# Minibinder design against a polymer-forming cytoskeletal protein

The target was the polymer-forming cytoskeletal protein of Rhizobium rosettiformans.

Target sequence: MEFFNKQIEGTLTLEQDLDFHGMINGNLTVPSGRILMMHGMINGDLVVDSGGRAHVAGTVNGTVINHGGEVTVEGTVYAVRDLDLTHPTLIAANAVVRPR

Starting binder sequence: MRKLKRKILDILEELEPYIGKEDPYFFEFMTESIREAKDRDKVLLYAEGMAPALRSNGIELEITDDLVIIFNKNNGKVYIVDVNDD

The predicted pose of the binder on its target:
Amino acid sequence: MEFFNKQIEGTLTLEQDLDFHGMINGNLTVPSGRILMMHGMINGDLVVDSGGRAHVAGTVNGTVINHGGEVTVEGTVYAVRDLDLTHPTLIAANAVVRPR
Amino acid sequence: MRKLKRKILDILEELEPYIGKEDPYFFEFMTESIREAKDRDKVLLYAEGMAPALRSNGIELEITDDLVIIFNKNNGKVYIVDVNDD
Repeated sequence: MEFFNKQIEGTLTLEQDLDFHGMINGNLTVPSGRILMMHGMINGDLVVDSGGRAHVAGTVNGTVINHGGEVTVEGTVYAVRDLDLTHPTLIAANAVVRPR
Repeated sequence: MRKLKRKILDILEELEPYIGKEDPYFFEFMTESIREAKDRDKVLLYAEGMAPALRSNGIELEITDDLVIIFNKNNGKVYIVDVNDD
């Protein structure tokens, strides 16, 4: 798992498992077989494909869109959208879902 | 916005001893991002983005239309900054 604490402009798809402590100005996709530990800030949507895994401890200023991955939210997000009801996003009691 | 940025950065410096070992990298990154920000909206966006990391370390941050409110549960100290301070 690679550590990352820089700023990214634009939308990207993970090519490796990521321990993310930076900022993305755009969307991030976690594809099947990849793991995201999200401690940073996404100014956009987080998209998790079926077979992807994400732990959201940081901030998503957008929607967490779960297409069937294993997703947990402990941080702050604007919204959560589950597209595969057999794999619902798990929202911790201390999480903040804060629509704008 | 120069006064708003300076006040927020001063508060973050005072909060640094309370940041746990597990997330000092994001704290440092976002502090630098605030220092480099060129407008009020970015300063506020970045400060709000730190809220989960601060909360994990016993620090509550809330931004209203008018105020940035920071409460350090570790020592009971409250900070209030006018969002429009200029």

All structures and outcomes here were predicted, and none was tested experimentally.

## Trial 1

With D to E at position 23 and F to L at position 26, the binder was expected to bind far less tightly. In its second helix, D23 had hydrogen-bonded to target H21, and F26 had rested against target H21, G40 and M41. The variant could not be placed reliably, perhaps because leucine covered less of that surface, although neither replacement was tried alone.

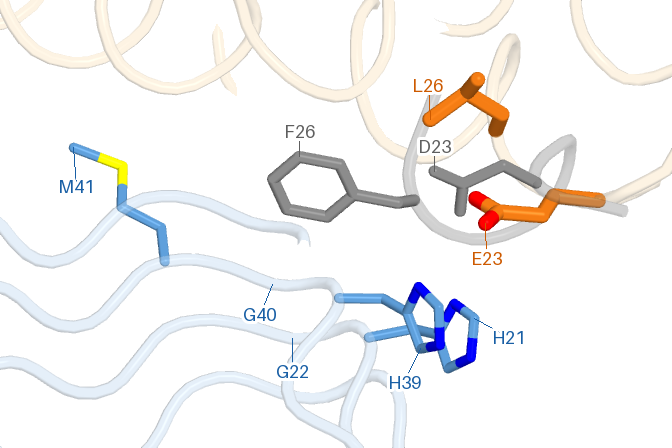
Binder F26 to L and D23 to E, overlaid on the parent pose near target H21, G40 and M41, with old side chains gray, new ones orange and target residues blue. Dashes in these pictures mark polar contacts in a single prediction; the description keeps to bonds found in a majority of the models.

## Trial 2

The mutant carried D to E at position 10, P to S at 52 and D to L at 85; predicted target binding was greatly diminished. Of these, only P52 had made steady contact, against target G58 and G75. Glycines leave the backbone exposed, which may have suited a proline ring better than a small polar serine.

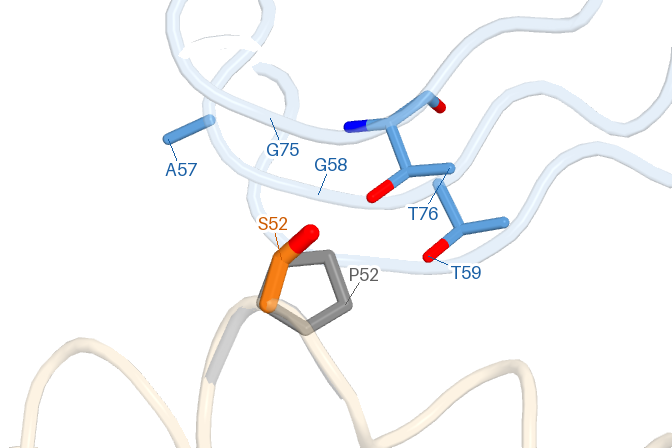
Binder P52 to S, overlaid on the parent pose near target G58 and G75.

## Trial 3

A variant with E to R at position 22, S to I at 33 and E to L at 60 was predicted to be a stronger binder, and became the parent sequence. Its R22 grazed target H21, while I33 kept serine's light contact with target Q7 and also reached M23. Binder L60 made no steady contact, and D23 lost its hydrogen bond. Extra nonpolar surface near the target methionine may have contributed.

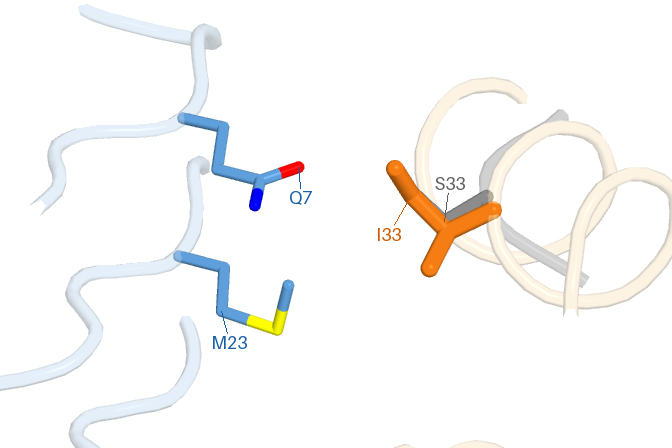
Binder S33 to I beside target Q7 and M23.

## Trial 4

With I to R at position 33, L to I at 45 and E to L at 48, much looser binding was expected. Binder L45 had packed against target M41, while I33 had brushed target Q7 and M23, and E48 target T59 and R98. A charge beside target M23 or altered branching against M41 could have spoiled the fit.

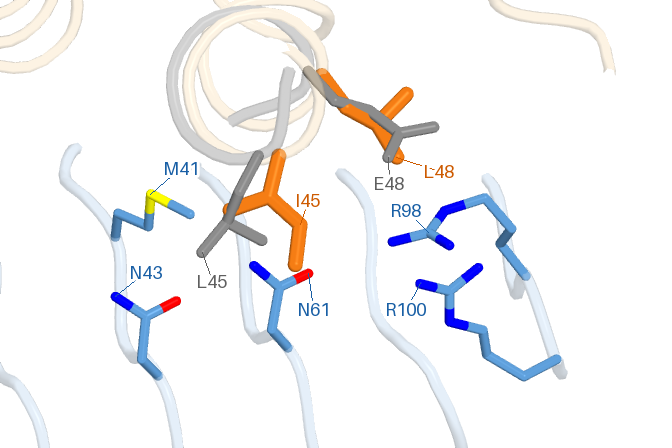
Binder L45 to I and E48 to L near target M41, R98 and R100.

## Trial 5

The mutant combined V to I at position 43, L to N at 45 and A to L at 47; modelled binding fell sharply. Among these third-helix residues, only L45 had steadily touched the target, at M41. Polar asparagine was plausibly a poor partner for methionine, though the other replacements might have disturbed the binder's own packing.

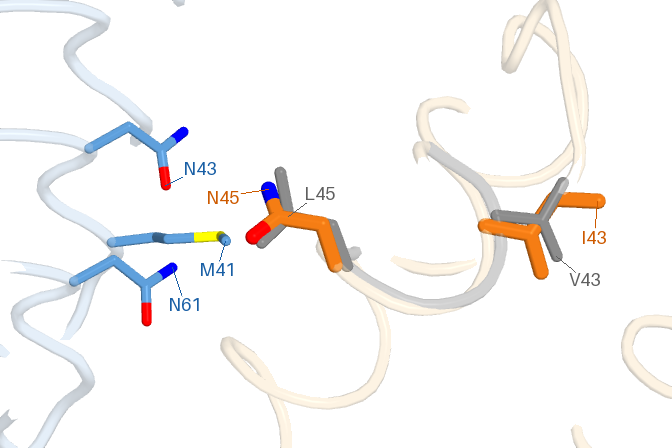
Binder L45 to N and V43 to I, overlaid on the parent pose near target M41, N43 and N61.

## Trial 6

As a variant of the parent sequence, Y to E at position 25, F to A at 29 and E to K at 62 gave a far weaker predicted binder. Binder Y25 had lain against target F3, and F29 across target K6, Q7, G22 and M23, whereas E62 had no steady contact. Losing both rings probably removed much of the packing surface.

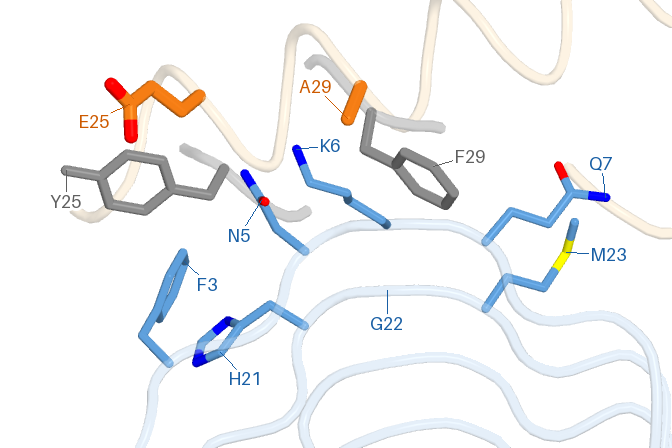
Binder F29 to A and Y25 to E, overlaid on the parent pose near target F3, Q7 and M23.

## Trial 7

With Y to M at position 25, F to L at 26 and L to F at 45, the binder was expected to hold far less tightly. The original residues had covered target F3, H21, G40 and M41, and no reliable pose remained. All three replacements were hydrophobic, suggesting that shape mattered as well as nonpolar character.

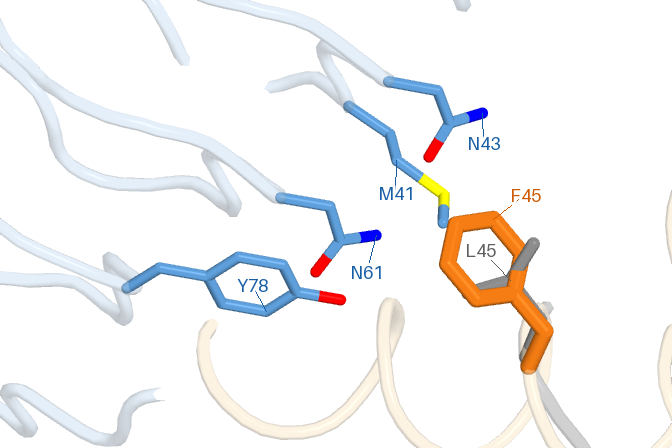
Binder L45 to F, overlaid on the parent pose near target M41, N43 and N61.

## Trial 8

The mutant had Y to R at position 25, L to M at 45 and A to G at 51; computed binding was diminished. Binder R25 still met target F3, and M45 still met target M41, but binder F26 lost its contact with M41. The flexible side chains seemed to be partial substitutes. Glycine, which like alanine made no steady target contact, may also have loosened the helix.

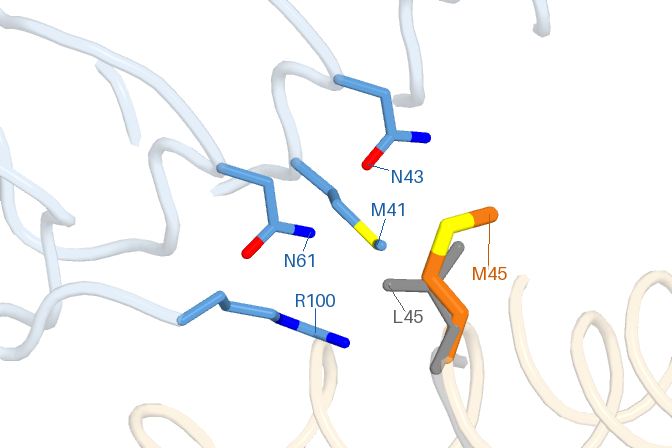
Binder L45 to M near target M41, N43 and N61.

## Trial 9

The variant with E to K at position 28 and V to A at 83 was a stronger binder in the predictions, and became the parent sequence. Neither position touched the target steadily before or after, so the contacts did not explain the gain.

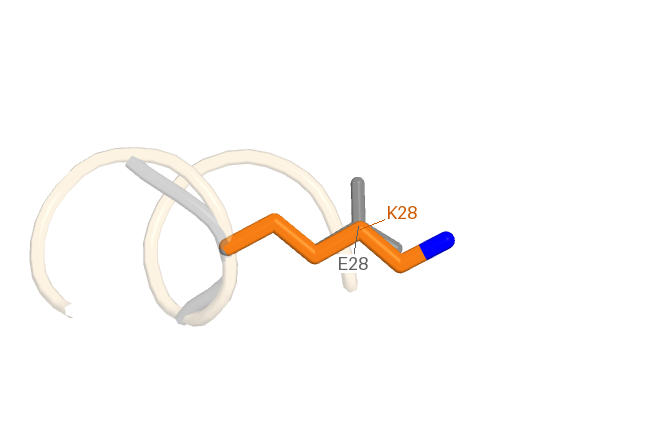
Binder E28 to K, with no target residue close enough to draw.

## Trial 10

With Y to F at position 25, F to Y at 26 and F to T at 29, far weaker binding was expected. These binder rings had covered target F3, the H21/G40/M41 patch and the surface around Q7 and M23, respectively. Threonine was probably too short to span the last site, and the added hydroxyl at 26 may have been hard to bury.

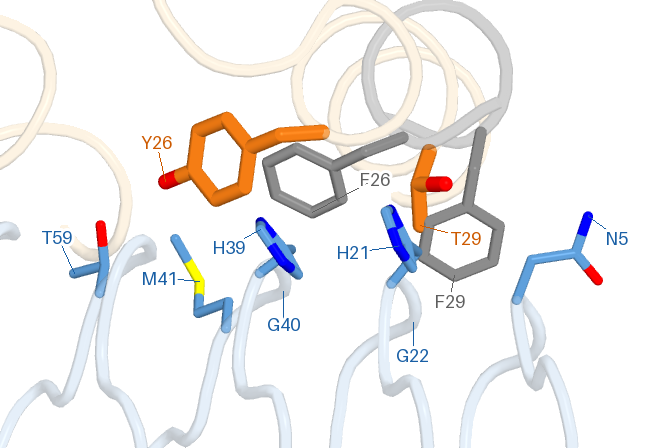
Binder F26 to Y and F29 to T near target H21, G22, G40 and M41.

## Trial 11

The mutant carried G to S at position 49 and R to M at 55; predicted binding dropped steeply. The backbone of binder G49 had hydrogen-bonded to target T59, and R55 had skimmed target E74, G75, T76, N94 and V96. A side chain at 49 may have obstructed that close approach, while methionine lacked arginine's charged tip.

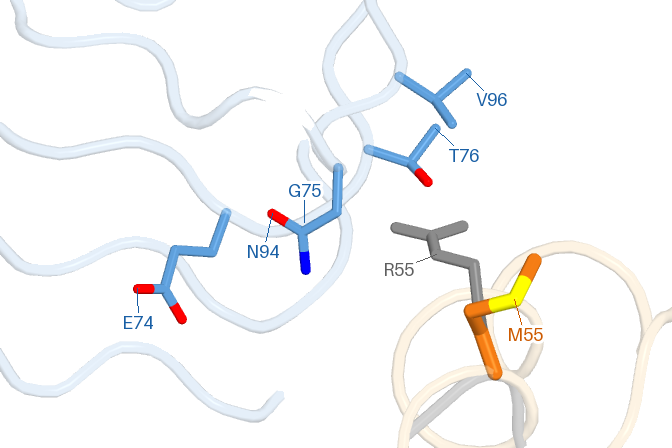
Binder R55 to M, overlaid on the parent pose near target E74, G75 and T76.

## Trial 12

Replacing D with H at position 23 and L with Y at 45 gave a much weaker binder in the modelling. Binder D23 had only grazed target H39, whereas L45 had sat against target M41. A bulky tyrosine may not have fitted leucine's space.

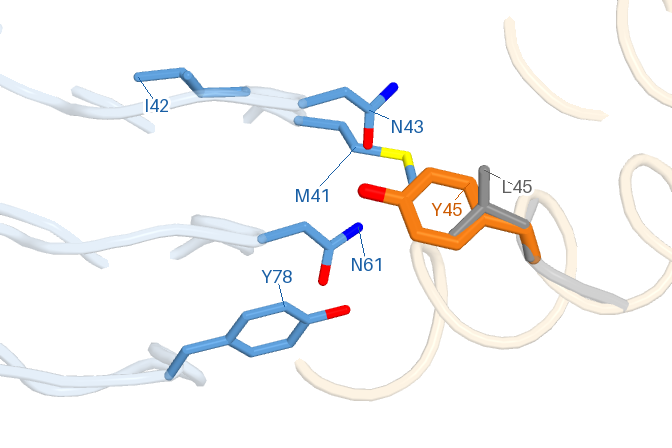
Binder L45 to Y, overlaid on the parent pose near target M41, N43 and Y78.

## Trial 13

With F to N at position 29, M to E at 30 and P to Y at 52, the binder was expected to bind much less tightly. Its F29 and M30 had both contacted target M23, and P52 had nestled against target G58, T59, G75 and T76. Polar groups around the methionine and a large ring over the glycines were both plausible causes.

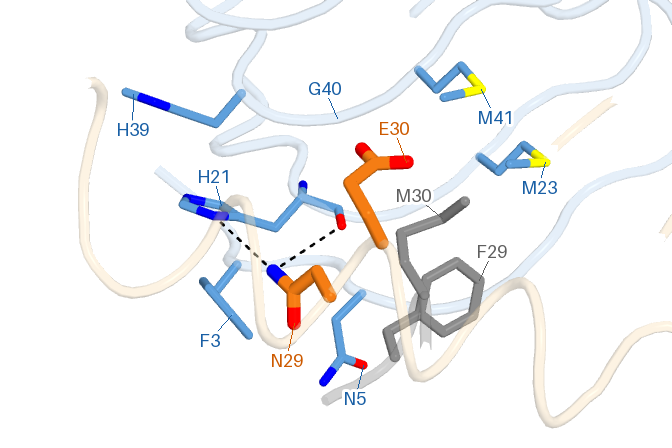
Binder F29 to N and M30 to E near target N5, M23 and M41.

## Trial 14

The mutant combined K to R at position 5, P to I at 24 and D to E at 66; predicted binding was greatly enhanced, and it became the parent sequence. None of these positions made steady target contact before or after, leaving the gain without a direct explanation. Replacing proline may have adjusted the start of the helix bearing binder Y25, F26 and F29.

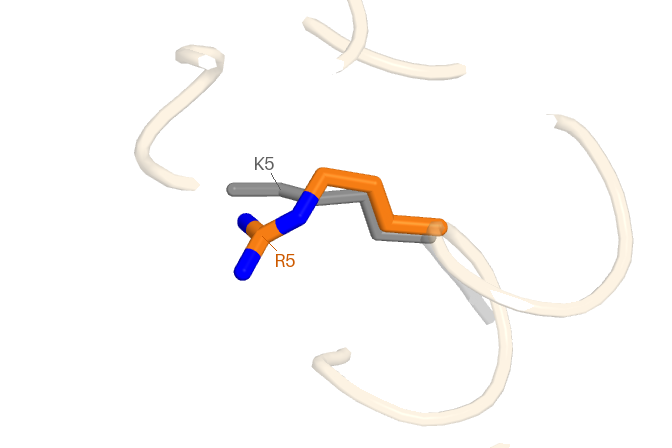
Binder K5 to R, with no target residue within drawing range.

## Trial 15

The variant with I to T at position 33 and P to L at 52 was computed to be a far weaker binder. In the parent sequence, I33 packed against target M23, and P52 against target G58, T59, G75 and T76. Threonine offered less nonpolar surface, and leucine may have protruded too far for the glycine patch.

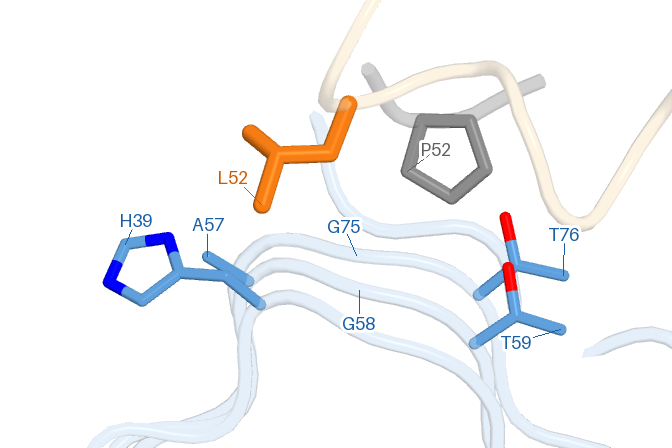
Binder P52 to L near target G58, T59, G75 and T76.

## Trial 16

With F to H at position 26, F to A at 29 and L to F at 45, binding was expected to be far looser. Binder F26 and L45 had shared target M41, while F29 had covered target N5 to Q7, G22 and M23. A more polar ring, a missing ring and added bulk could each have disrupted this packing.

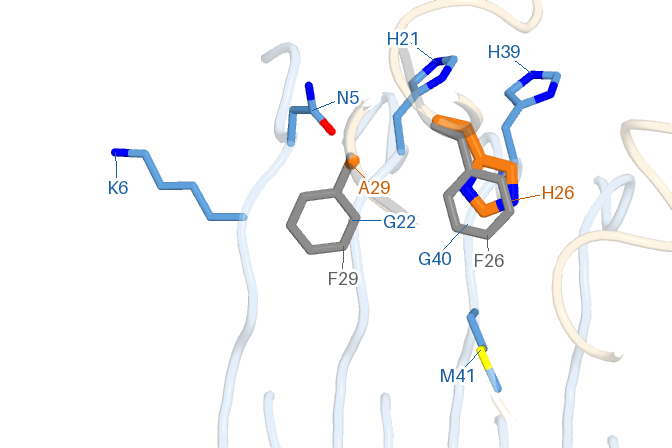
Binder F26 to H and F29 to A, overlaid on the parent pose near target H21, G22 and M41.

## Trial 17

The mutant had M to I at position 30, I to L at 33 and R to Y at 55; modelled binding was reduced. Binder L33 kept the contact with target M23, but I30 lost it and only brushed target M41. Binder R55 had hydrogen-bonded to target T76 and the G75 backbone, whereas Y55 merely grazed target N94. Both losses suggested a need for long, flexible side chains.

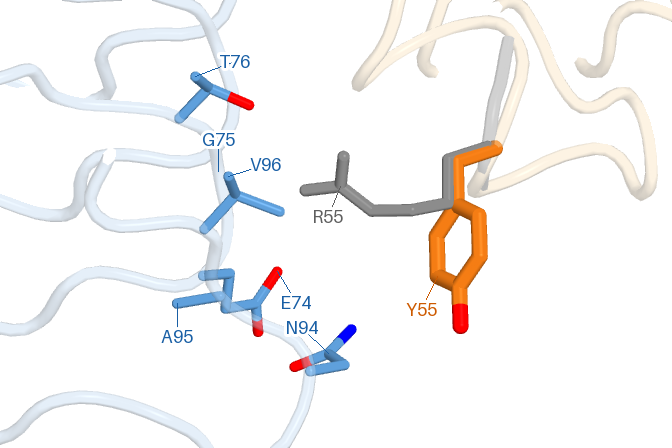
Binder R55 to Y near target G75, T76 and N94.

## Trial 18

A variant with R to E at position 22, F to Y at 29 and L to F at 45 was predicted to be a much weaker binder. Binder R22 had leaned on target H39 and formed a salt bridge with target E74, which glutamate would probably repel. The larger side chains at 29 and 45 may also have crowded target G22 and M41, respectively.

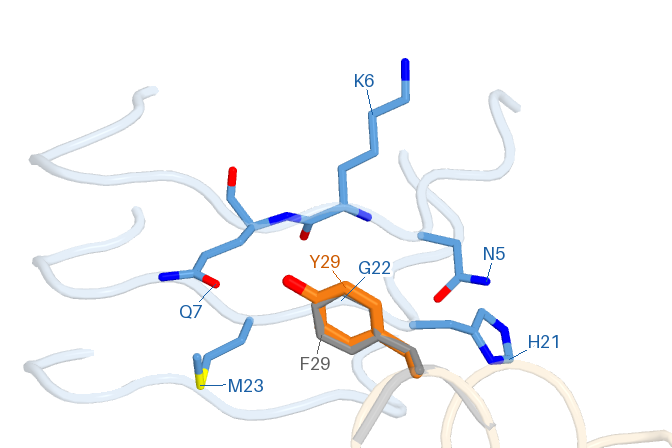
Binder F29 to Y, overlaid on the parent pose near target N5, Q7, G22 and M23.

## Final design

The best design came from trial 14, retained the replacements of trials 3 and 9, and was predicted to bind far better than the start.

Final binder sequence: MRKLRRKILDILEELEPYIGKRDIYFFKFMTEIIREAKDRDKVLLYAEGMAPALRSNGILLEITDELVIIFNKNNGKVYIVDANDD

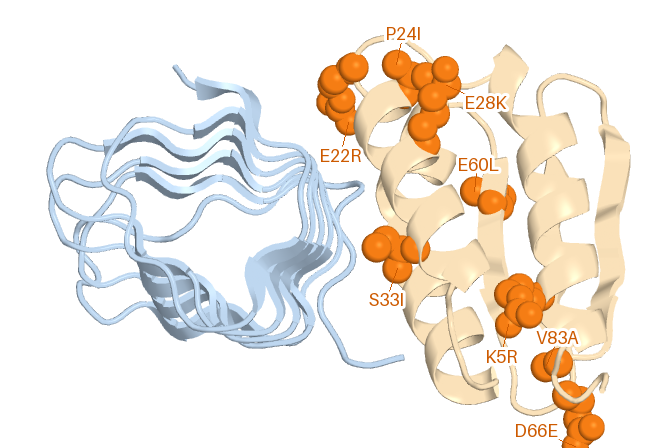
The final complex, with the target pale blue, the binder pale orange and side chains that differ from the start as orange spheres.

## What the predictions favored

The predictions favored a closely fitted hydrophobic face on the binder's second and third helices. Aromatic Y25 covered target F3, F26 covered target H21, G40 and M41, and F29 spanned target N5 to Q7, G22 and M23. Binder M30, I33 and Y46 gathered around target M23, and L45 met target M41. Compact G49 and P52 lay close to target T59 and its neighboring glycines. Charged binder residues added polar contacts: R22 with target E74, E48 with target R100, and R55 with target G75 and T76.

Variants fared poorly when they shrank the rings, put polar groups against the target methionines, enlarged binder positions 45, 49 or 52, or removed those charges, although every replacement was tried alongside others. The predicted gains came from leaving the central packing residues intact and changing positions at the edge of the interface or outside it.